Researcher: The target is a transcriptional regulator from an unclassified Oleiphilus, possibly just one domain of it: MSIEIPVYMMRRPETCRTLGKGRTAFYNDISKGLMTPGVAITSRTVAWPSDEVFAVMKARIAGKSEAELKELVQNLLERRELGEA

The starting design is a 92-residue minibinder: DPDDEEDVRKFKIYLEQYKLMNYLKEKYPYAYNLLIRQAENGVPAVIIYQVFSIIAELDPQVAEYFKGMREEDVGEFMRDYVEELRREKAKQ

Predicted complex (target, then binder):
Amino acid sequence: MSIEIPVYMMRRPETCRTLGKGRTAFYNDISKGLMTPGVAITSRTVAWPSDEVFAVMKARIAGKSEAELKELVQNLLERRELGEA
Amino acid sequence: DPDDEEDVRKFKIYLEQYKLMNYLKEKYPYAYNLLIRQAENGVPAVIIYQVFSIIAELDPQVAEYFKGMREEDVGEFMRDYVEELRREKAKQ
Repeated sequence: MSIEIPVYMMRRPETCRTLGKGRTAFYNDISKGLMTPGVAITSRTVAWPSDEVFAVMKARIAGKSEAELKELVQNLLERRELGEA
Repeated sequence: DPDDEEDVRKFKIYLEQYKLMNYLKEKYPYAYNLLIRQAENGVPAVIIYQVFSIIAELDPQVAEYFKGMREEDVGEFMRDYVEELRREKAKQ
């Protein structure tokens, strides 16, 4: 996937609104592996890379199954490790 | 009259957006409901526009309805659209 827009860090309220999910549903998705966990940007704050939020949103719009979403999330987590190297 | 022509152009844009929303409600109900929730929760127009753009990549008919629409027009339309839904529900 080519990046056309710079990635920015989304705080939890914006992430939830973007995905159309309440706080509880959002954290349940994380616990089920249907969403990536937040990245610590300070010792007290977490945020989500916007490209990951949009990737999950796009997959849900396209009707991907839970299994496909879990695979996407695993790929996103692997890209986090590679992209930071 | 240039002002009347601008009003007619804007009305035609809104008509195309209503056609698009009716199409989405039937064929892409997840995306339709996502757009409603995003607009209700004050999501920026750039993100709402991205939802339409994603669907347009999947469906050429959506791409045709969406052709030439700008980010701020989409945001304004979605705010008006959800407000009208709210008003219709309140009449129940």

How does it sit?

Modeller: Every structure and outcome here is a computed prediction, untested by experiment. The binder docks through helices 2 and 3. Its Tyr30, Leu34, Ile47, Val51, Ile54 and Leu58 cover a largely nonpolar target surface that includes Leu19, Phe54, Met57, Ile61 and Ala62. Binder Arg37 and Gln38 hydrogen-bond to the target backbone at Gly20 and Thr18, respectively. Binder Asn41 and Val43 rest against target Arg17, and binder Glu57 forms a salt bridge with target Lys58.

Researcher: Does the substitution Y28N render the binder less effective at binding the target?

Modeller: No, it is predicted to be more effective, and this candidate becomes the parent sequence. Tyr28, in a binder loop, makes no lasting contact, whereas the short amide of asparagine hydrogen-bonds to the backbone of target Ile61. That bond seems to outweigh binder Val51 losing touch with Ile61.

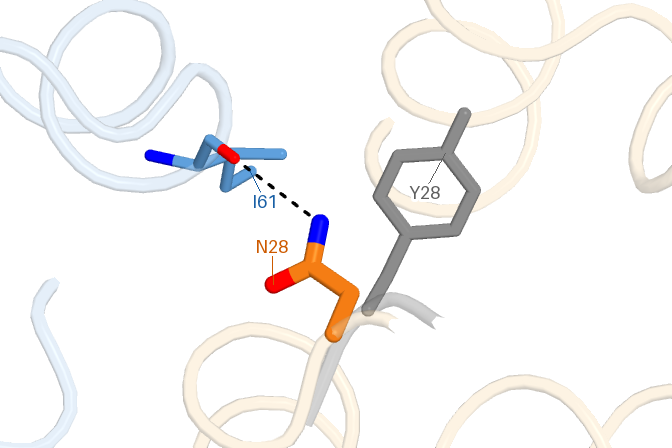
Y28N beside target Ile61, with the old side chain in gray, the new in orange and the target in blue. These views use one predicted model apiece and draw its polar contacts as dashes; the text goes by what most predictions agree on, which may be fewer bonds.

Researcher: What is your best estimate for L34F + N41Q + V43E + I55Y: does it strengthen, weaken or preserve binding?

Modeller: Weakens it greatly, by this estimate, leaving no reliable binding position. In the parent sequence, Leu34 fits among target Leu19, Met57 and Ile61, Asn41 and Val43 meet target Arg17, and Ile55 grazes Ile61. The aromatic rings may crowd this patch, though no single substitution can be blamed.

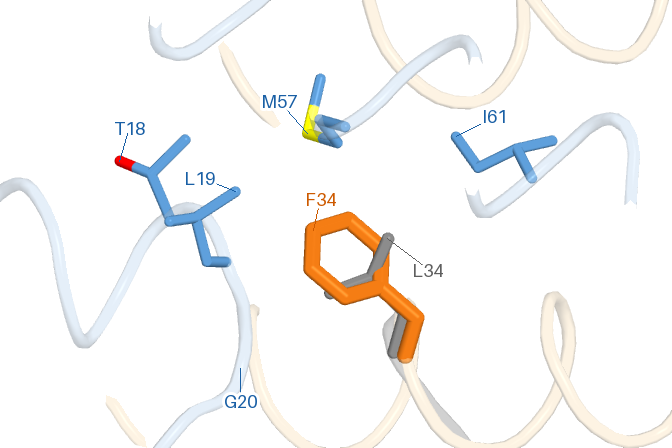
L34F overlaid on the parent sequence's pose, with target Leu19, Met57 and Ile61.

Researcher: Would L58H help or hurt the interaction?

Modeller: Hurt, and badly, the prediction says. Leu58 on binder helix 3 covers target Ile61 and Ala62, while histidine keeps only Ala62. A flat, polar ring is probably a poor partner for Ile61's branched hydrocarbon.

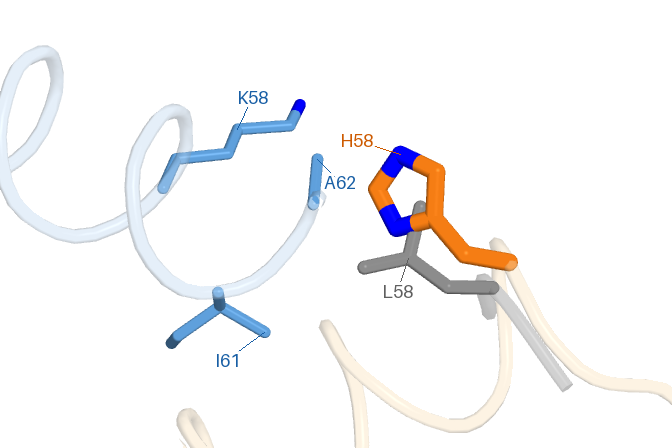
L58H with target Lys58, Ile61 and Ala62.

Researcher: Would N28L be considered affinity-maturing?

Modeller: No, it sharply erodes predicted affinity. Leucine is about asparagine's size but cannot donate a side-chain hydrogen bond to the backbone of target Ile61, and it finds no stable contact instead. Together with the tyrosine result, this suggests that the bond is what matters here.

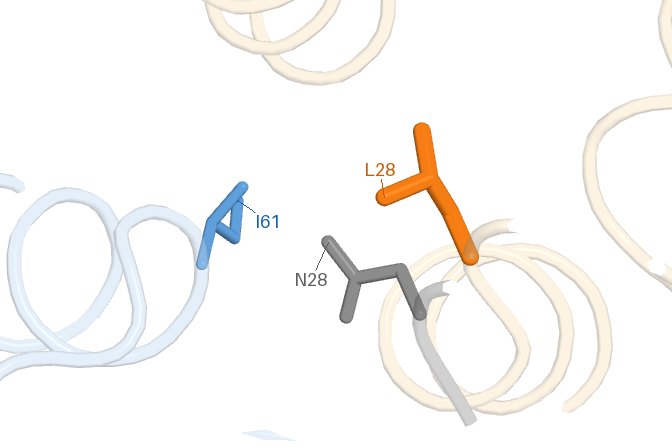
N28L next to target Ile61.

Researcher: Does Y30S make the binder less effective?

Modeller: Yes, far less effective in the prediction, with no dependable docking. Tyr30 on binder helix 2 lies against target Arg60 and Ile61. Serine is presumably too small to replace that broad surface.

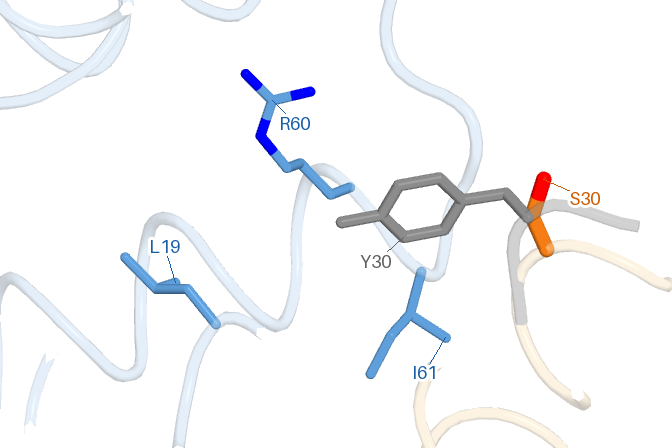
Y30S with target Leu19, Arg60 and Ile61.

Researcher: Does Q50I + V51T + M69L strengthen, weaken or preserve binding?

Modeller: Strengthens it greatly, by this estimate, and all three enter the parent sequence. On binder helix 3, Gln50 touches target Phe54, while isoleucine reaches both Phe54 and Ile5. Thr51 keeps valine's contact with target Met57, and loop position 69 stays off the interface. Binder Ile47, Tyr49 and Ile55 also gain packing against target Thr18, Ile3 and Ile61, respectively. Wider nonpolar coverage is a plausible cause, but the substitutions' shares cannot be separated.

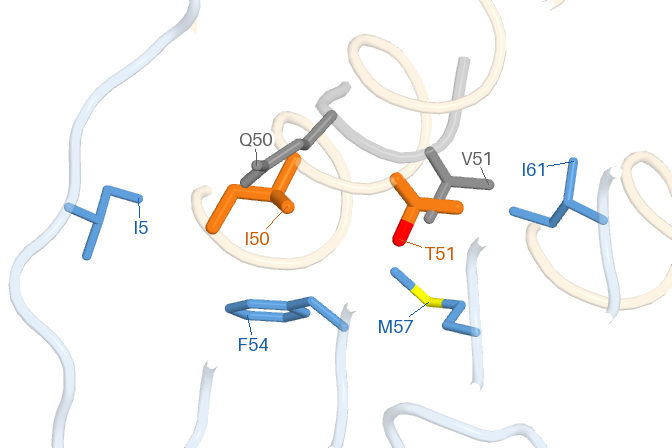
Q50I + V51T with target Ile5, Phe54, Met57 and Ile61.

Researcher: Would N28Q + I50V + I54E help or hurt?

Modeller: Hurt severely, as modelled, and the binder finds no convincing placement. Glutamine lengthens the side chain that bonds to target Ile61, and valine shortens the one touching target Ile5 and Phe54. Glutamate replaces binder Ile54, which leans on target Lys58. Opposite charges might seem attractive there, but a carboxylate may be costly so near the nonpolar patch.

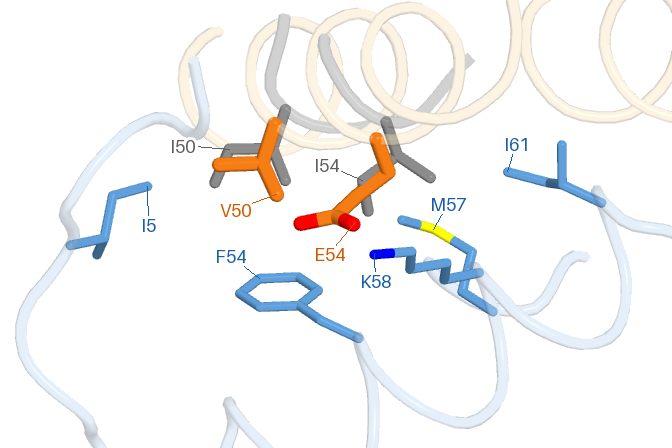
I50V + I54E with target Ile5, Phe54 and Lys58.

Researcher: Is E57S an affinity-maturing substitution?

Modeller: No, predicted affinity stays about flat, so the parent sequence keeps Glu57. Serine gives up the salt bridge and only brushes target Lys58. The charge pair apparently adds little, perhaps because water competes for both partners.

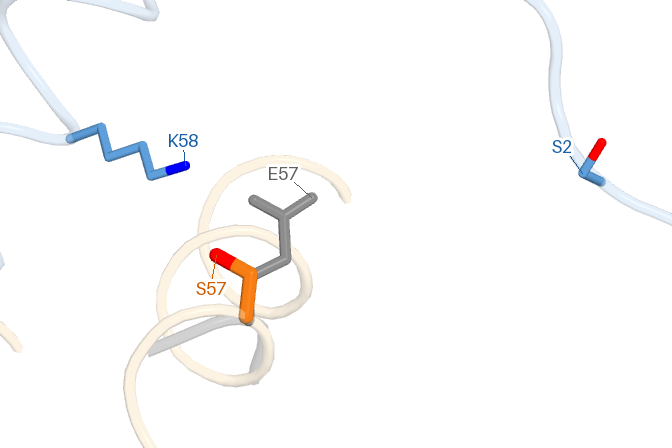
E57S with target Ser2 and Lys58.

Researcher: Does A31V leave the binder less effective?

Modeller: Yes, much less, according to the prediction. Ala31 on binder helix 2 just skims target Ile61, and valine presses against it, as binder Ile54 now does too. However, binder Asn28 loses its hydrogen bond and binder Leu58 loses contact with target Lys58. The extra bulk seems to push its neighbours out of position.

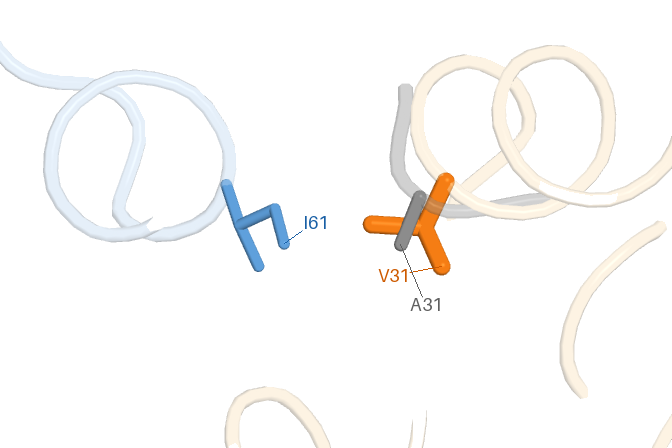
A31V beside target Ile61.

Researcher: What is your estimate for A31F + L34E + I47A + I54T?

Modeller: It weakens binding greatly, by this estimate. Phe31 only grazes target Ile61, and Glu34 loses all of leucine's packing. Ala47 trades target Thr18 for Met57 while keeping Phe54, and Thr54 shifts from target Lys58 to Ile61. Binder Asn28 and Tyr30 lose their contacts too. New hydrogen bonds from binder Arg37 and Asn41, around target Arg17 and Thr18, apparently cannot compensate.

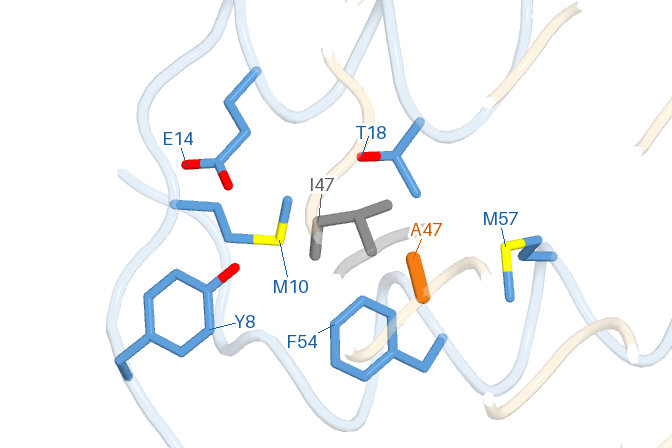
I47A with target Thr18, Phe54 and Met57.

Researcher: Would L34F + Q38V + I50G + I54M help or hurt?

Modeller: It is predicted to hurt a great deal, with no trustworthy pose remaining. Phenylalanine again enlarges binder position 34, valine cannot make Gln38's hydrogen bond to target Thr18, and methionine reshapes the contact with target Lys58. Glycine removes the side chain covering target Ile5 and Phe54 and may loosen helix 3. Any of these could contribute.

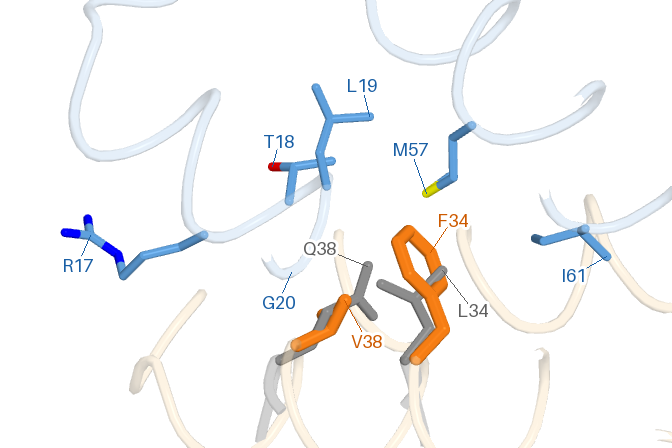
L34F + Q38V overlaid on the parent sequence's pose, with target Thr18, Leu19, Met57 and Ile61.

Researcher: Would Y30M + L34N + Y49K count as affinity-maturing?

Modeller: No, computed affinity falls steeply. Met30 keeps target Arg60 but loses Ile61, and Lys49 drops tyrosine's contact with target Ile3. Asn34 exchanges packing on target Leu19, Met57 and Ile61 for a hydrogen bond to Thr18's backbone. Although binder Gln38 and Ile50 pick up contacts, uncovering the nonpolar patch probably costs more.

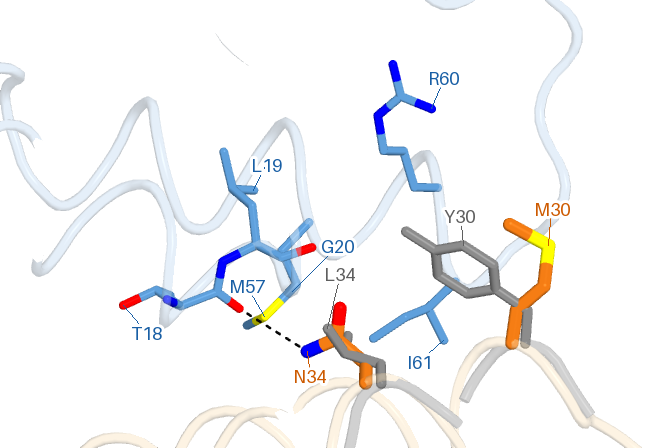
Y30M + L34N with target Thr18, Leu19, Met57, Arg60 and Ile61.

Researcher: Does Y30F + I47H + I50L + L58S render the binder less effective?

Modeller: Yes, far less by prediction, and its placement becomes uncertain. Phe30 keeps a ring and Leu50 stays nonpolar. The likelier trouble is polar histidine facing target Thr18 and Phe54, and little serine replacing the leucine over target Lys58, Ile61 and Ala62.

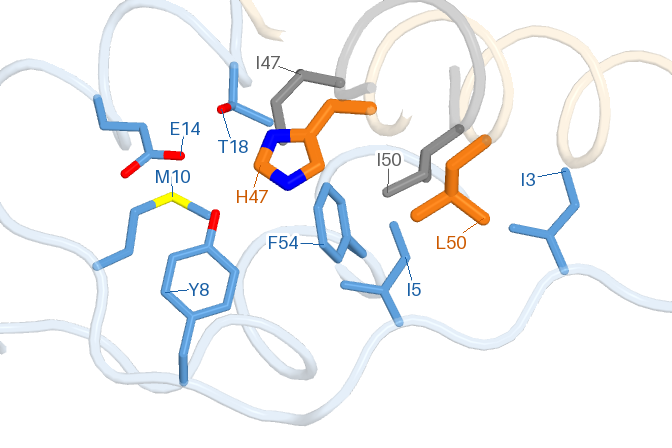
I47H + I50L with target Ile5, Thr18 and Phe54.

Researcher: Does Q38E + I47T + I54V strengthen, weaken or preserve binding?

Modeller: Weakens it considerably, by this estimate. Glutamate lacks the amide that lets binder Gln38 donate a hydrogen bond to the backbone of target Thr18. Thr47 loses target Phe54 and only skims Thr18. Val54 adds target Met57 and Ile61 to its Lys58 contact, which seemingly does not offset those losses.

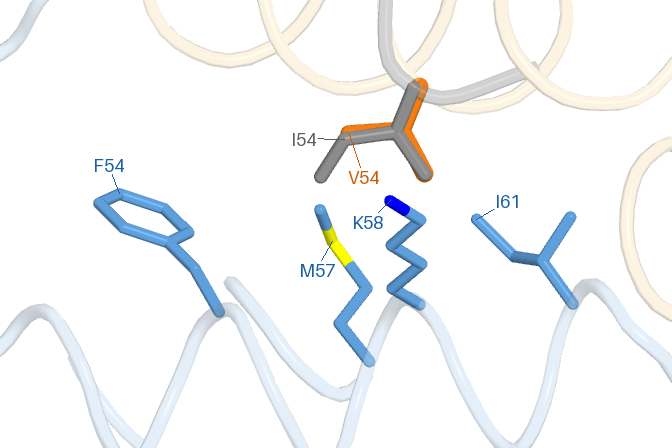
I54V with target Met57, Lys58 and Ile61.

Researcher: Would Y30F + R37Y + I50V + I55L help or hurt?

Modeller: Neither, really, in the prediction, so the parent sequence stands. Phe30 retains target Arg60 and Ile61, suggesting that the hydroxyl is dispensable, and Leu55 retains Ile61. Tyr37 adds target Arg17 to Gly20. Val50 keeps target Phe54 but loses Ile5, which binder Val46 picks up. Binder Asn41 and Ile47 gain contacts, while Tyr49 loses target Ile3. Gains and losses may simply cancel.

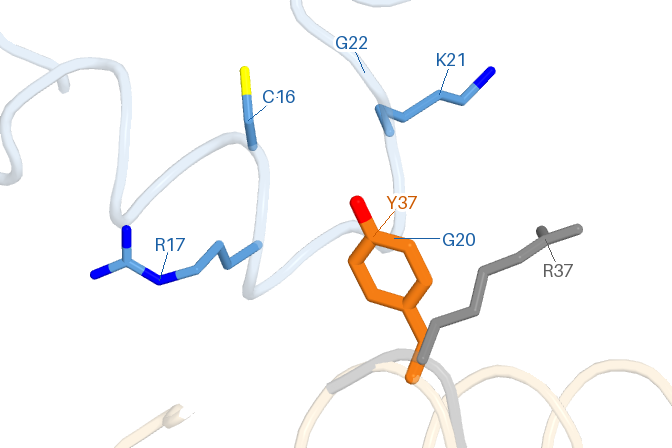
R37Y with target Arg17 and Gly20.

Researcher: Is V43F + L58E + E83P affinity-maturing?

Modeller: No, it erodes predicted affinity heavily and yields no credible docking. Phenylalanine adds bulk in the binder loop beside target Arg17, and glutamate puts charge where leucine covers target Ile61 and Ala62. Binder position 83 has no regular target contact, but proline could disrupt helix 5.

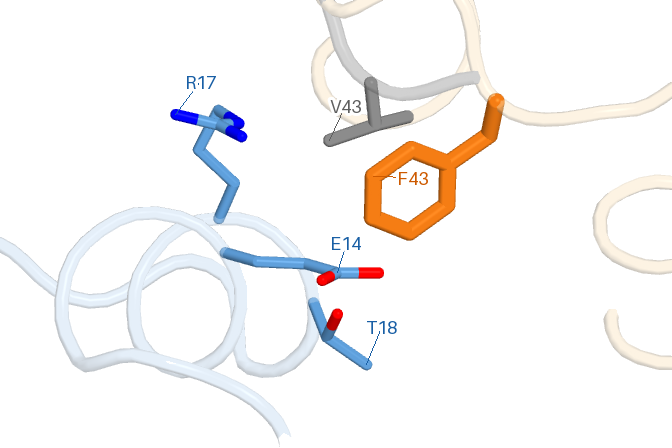
V43F with target Glu14, Arg17 and Thr18.

Researcher: Does E16N + R37K + P44S + R70K make the binder less effective?

Modeller: No, it is predicted to be more effective, and all four join the parent sequence. Lys37 rests on target Gly20 as arginine does. Binder position 16, in helix 1, and loop positions 44 and 70 make no persistent target contact before or after, and binder Tyr49 loses target Ile3. The contacts do not explain this gain.

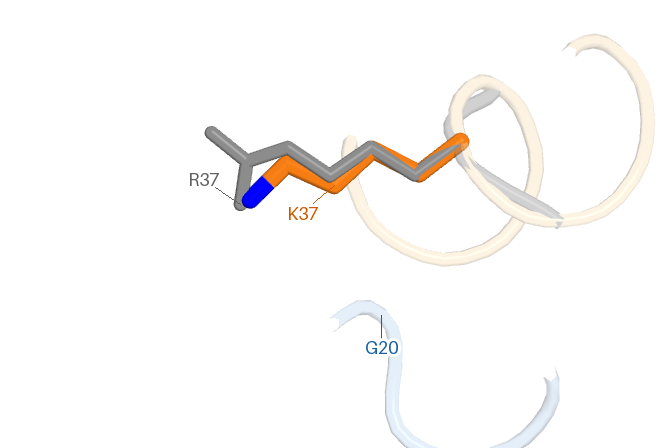
R37K next to target Gly20.

Researcher: And your estimate for Y30V + L34W + I55S + E57V?

Modeller: It weakens binding greatly, by this estimate, with no well-defined pose. Valine removes the ring over target Arg60 and Ile61, tryptophan may overfill binder Leu34's site, and serine withdraws nonpolar surface from Ile61. Val57 replaces the glutamate that meets target Met1 and Lys58, though the earlier E57S result makes that a weaker suspect.

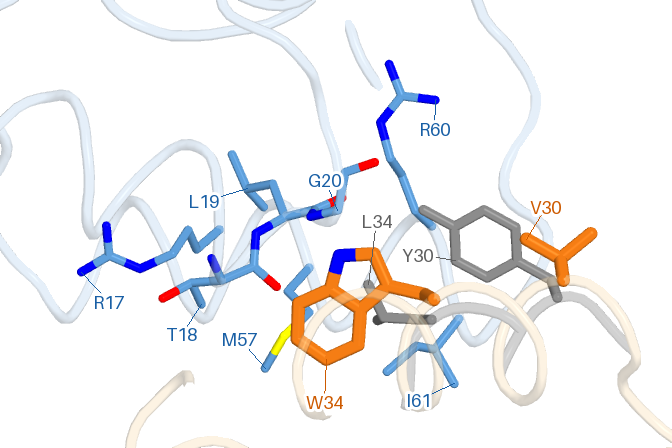
Y30V + L34W overlaid on the parent sequence's pose, with target Leu19, Met57, Arg60 and Ile61.

Researcher: Would A31E + L34H + L58F help or hurt?

Modeller: Hurt badly, as predicted, again without a reliable placement. All three binder positions border target Ile61. Glutamate brings bulk and charge to alanine's place, while histidine and phenylalanine replace leucines with rigid rings. Together they probably spoil the fit around that residue.

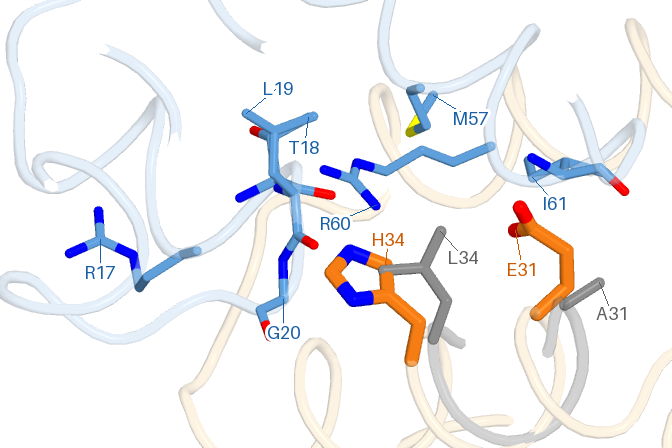
A31E + L34H overlaid on the parent sequence's pose, with target Leu19, Met57 and Ile61.

Researcher: Which design comes out best overall?

Modeller: The one carrying E16N + Y28N + R37K + P44S + Q50I + V51T + M69L + R70K. It is predicted to bind far better than the start, and its interface is modelled with confidence. Its sequence is: DPDDEEDVRKFKIYLNQYKLMNYLKEKNPYAYNLLIKQAENGVSAVIIYITFSIIAELDPQVAEYFKGLKEEDVGEFMRDYVEELRREKAKQ

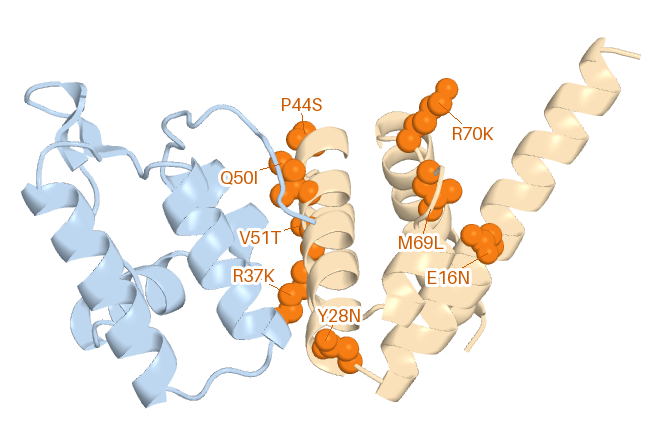
The final complex, with the target pale blue, the binder pale orange and side chains that differ from the start as orange spheres.

Researcher: What does this target want from a binder?

Modeller: The predictions favor a close, nonpolar fit around target Ile61, edged by hydrogen bonds to the target backbone. Single substitutions give the clearest support, pointing to asparagine at binder position 28, a large ring at 30, a small alanine at 31 and leucine at 58.

Evidence from combined substitutions is less direct. It favors binder Leu34 against target Leu19, Met57 and Ile61, and Gln38 bonding to target Thr18. It also favors nonpolar side chains along helix 3, with Ile47 and Ile50 over target Phe54, Ile54 against target Lys58, and isoleucine or leucine at 55. Binder Thr51 is accommodated beside target Met57. Binder position 37 accepts several large side chains, and Glu57's salt bridge appears optional.

The predictions argue against extra bulk at binder positions 31 and 34, a small side chain at 30, and polar or charged replacements at 34, 47, 54 and 58. They also discourage gaining a contact at the expense of the backbone hydrogen bonds or the nonpolar cover on target Ile61.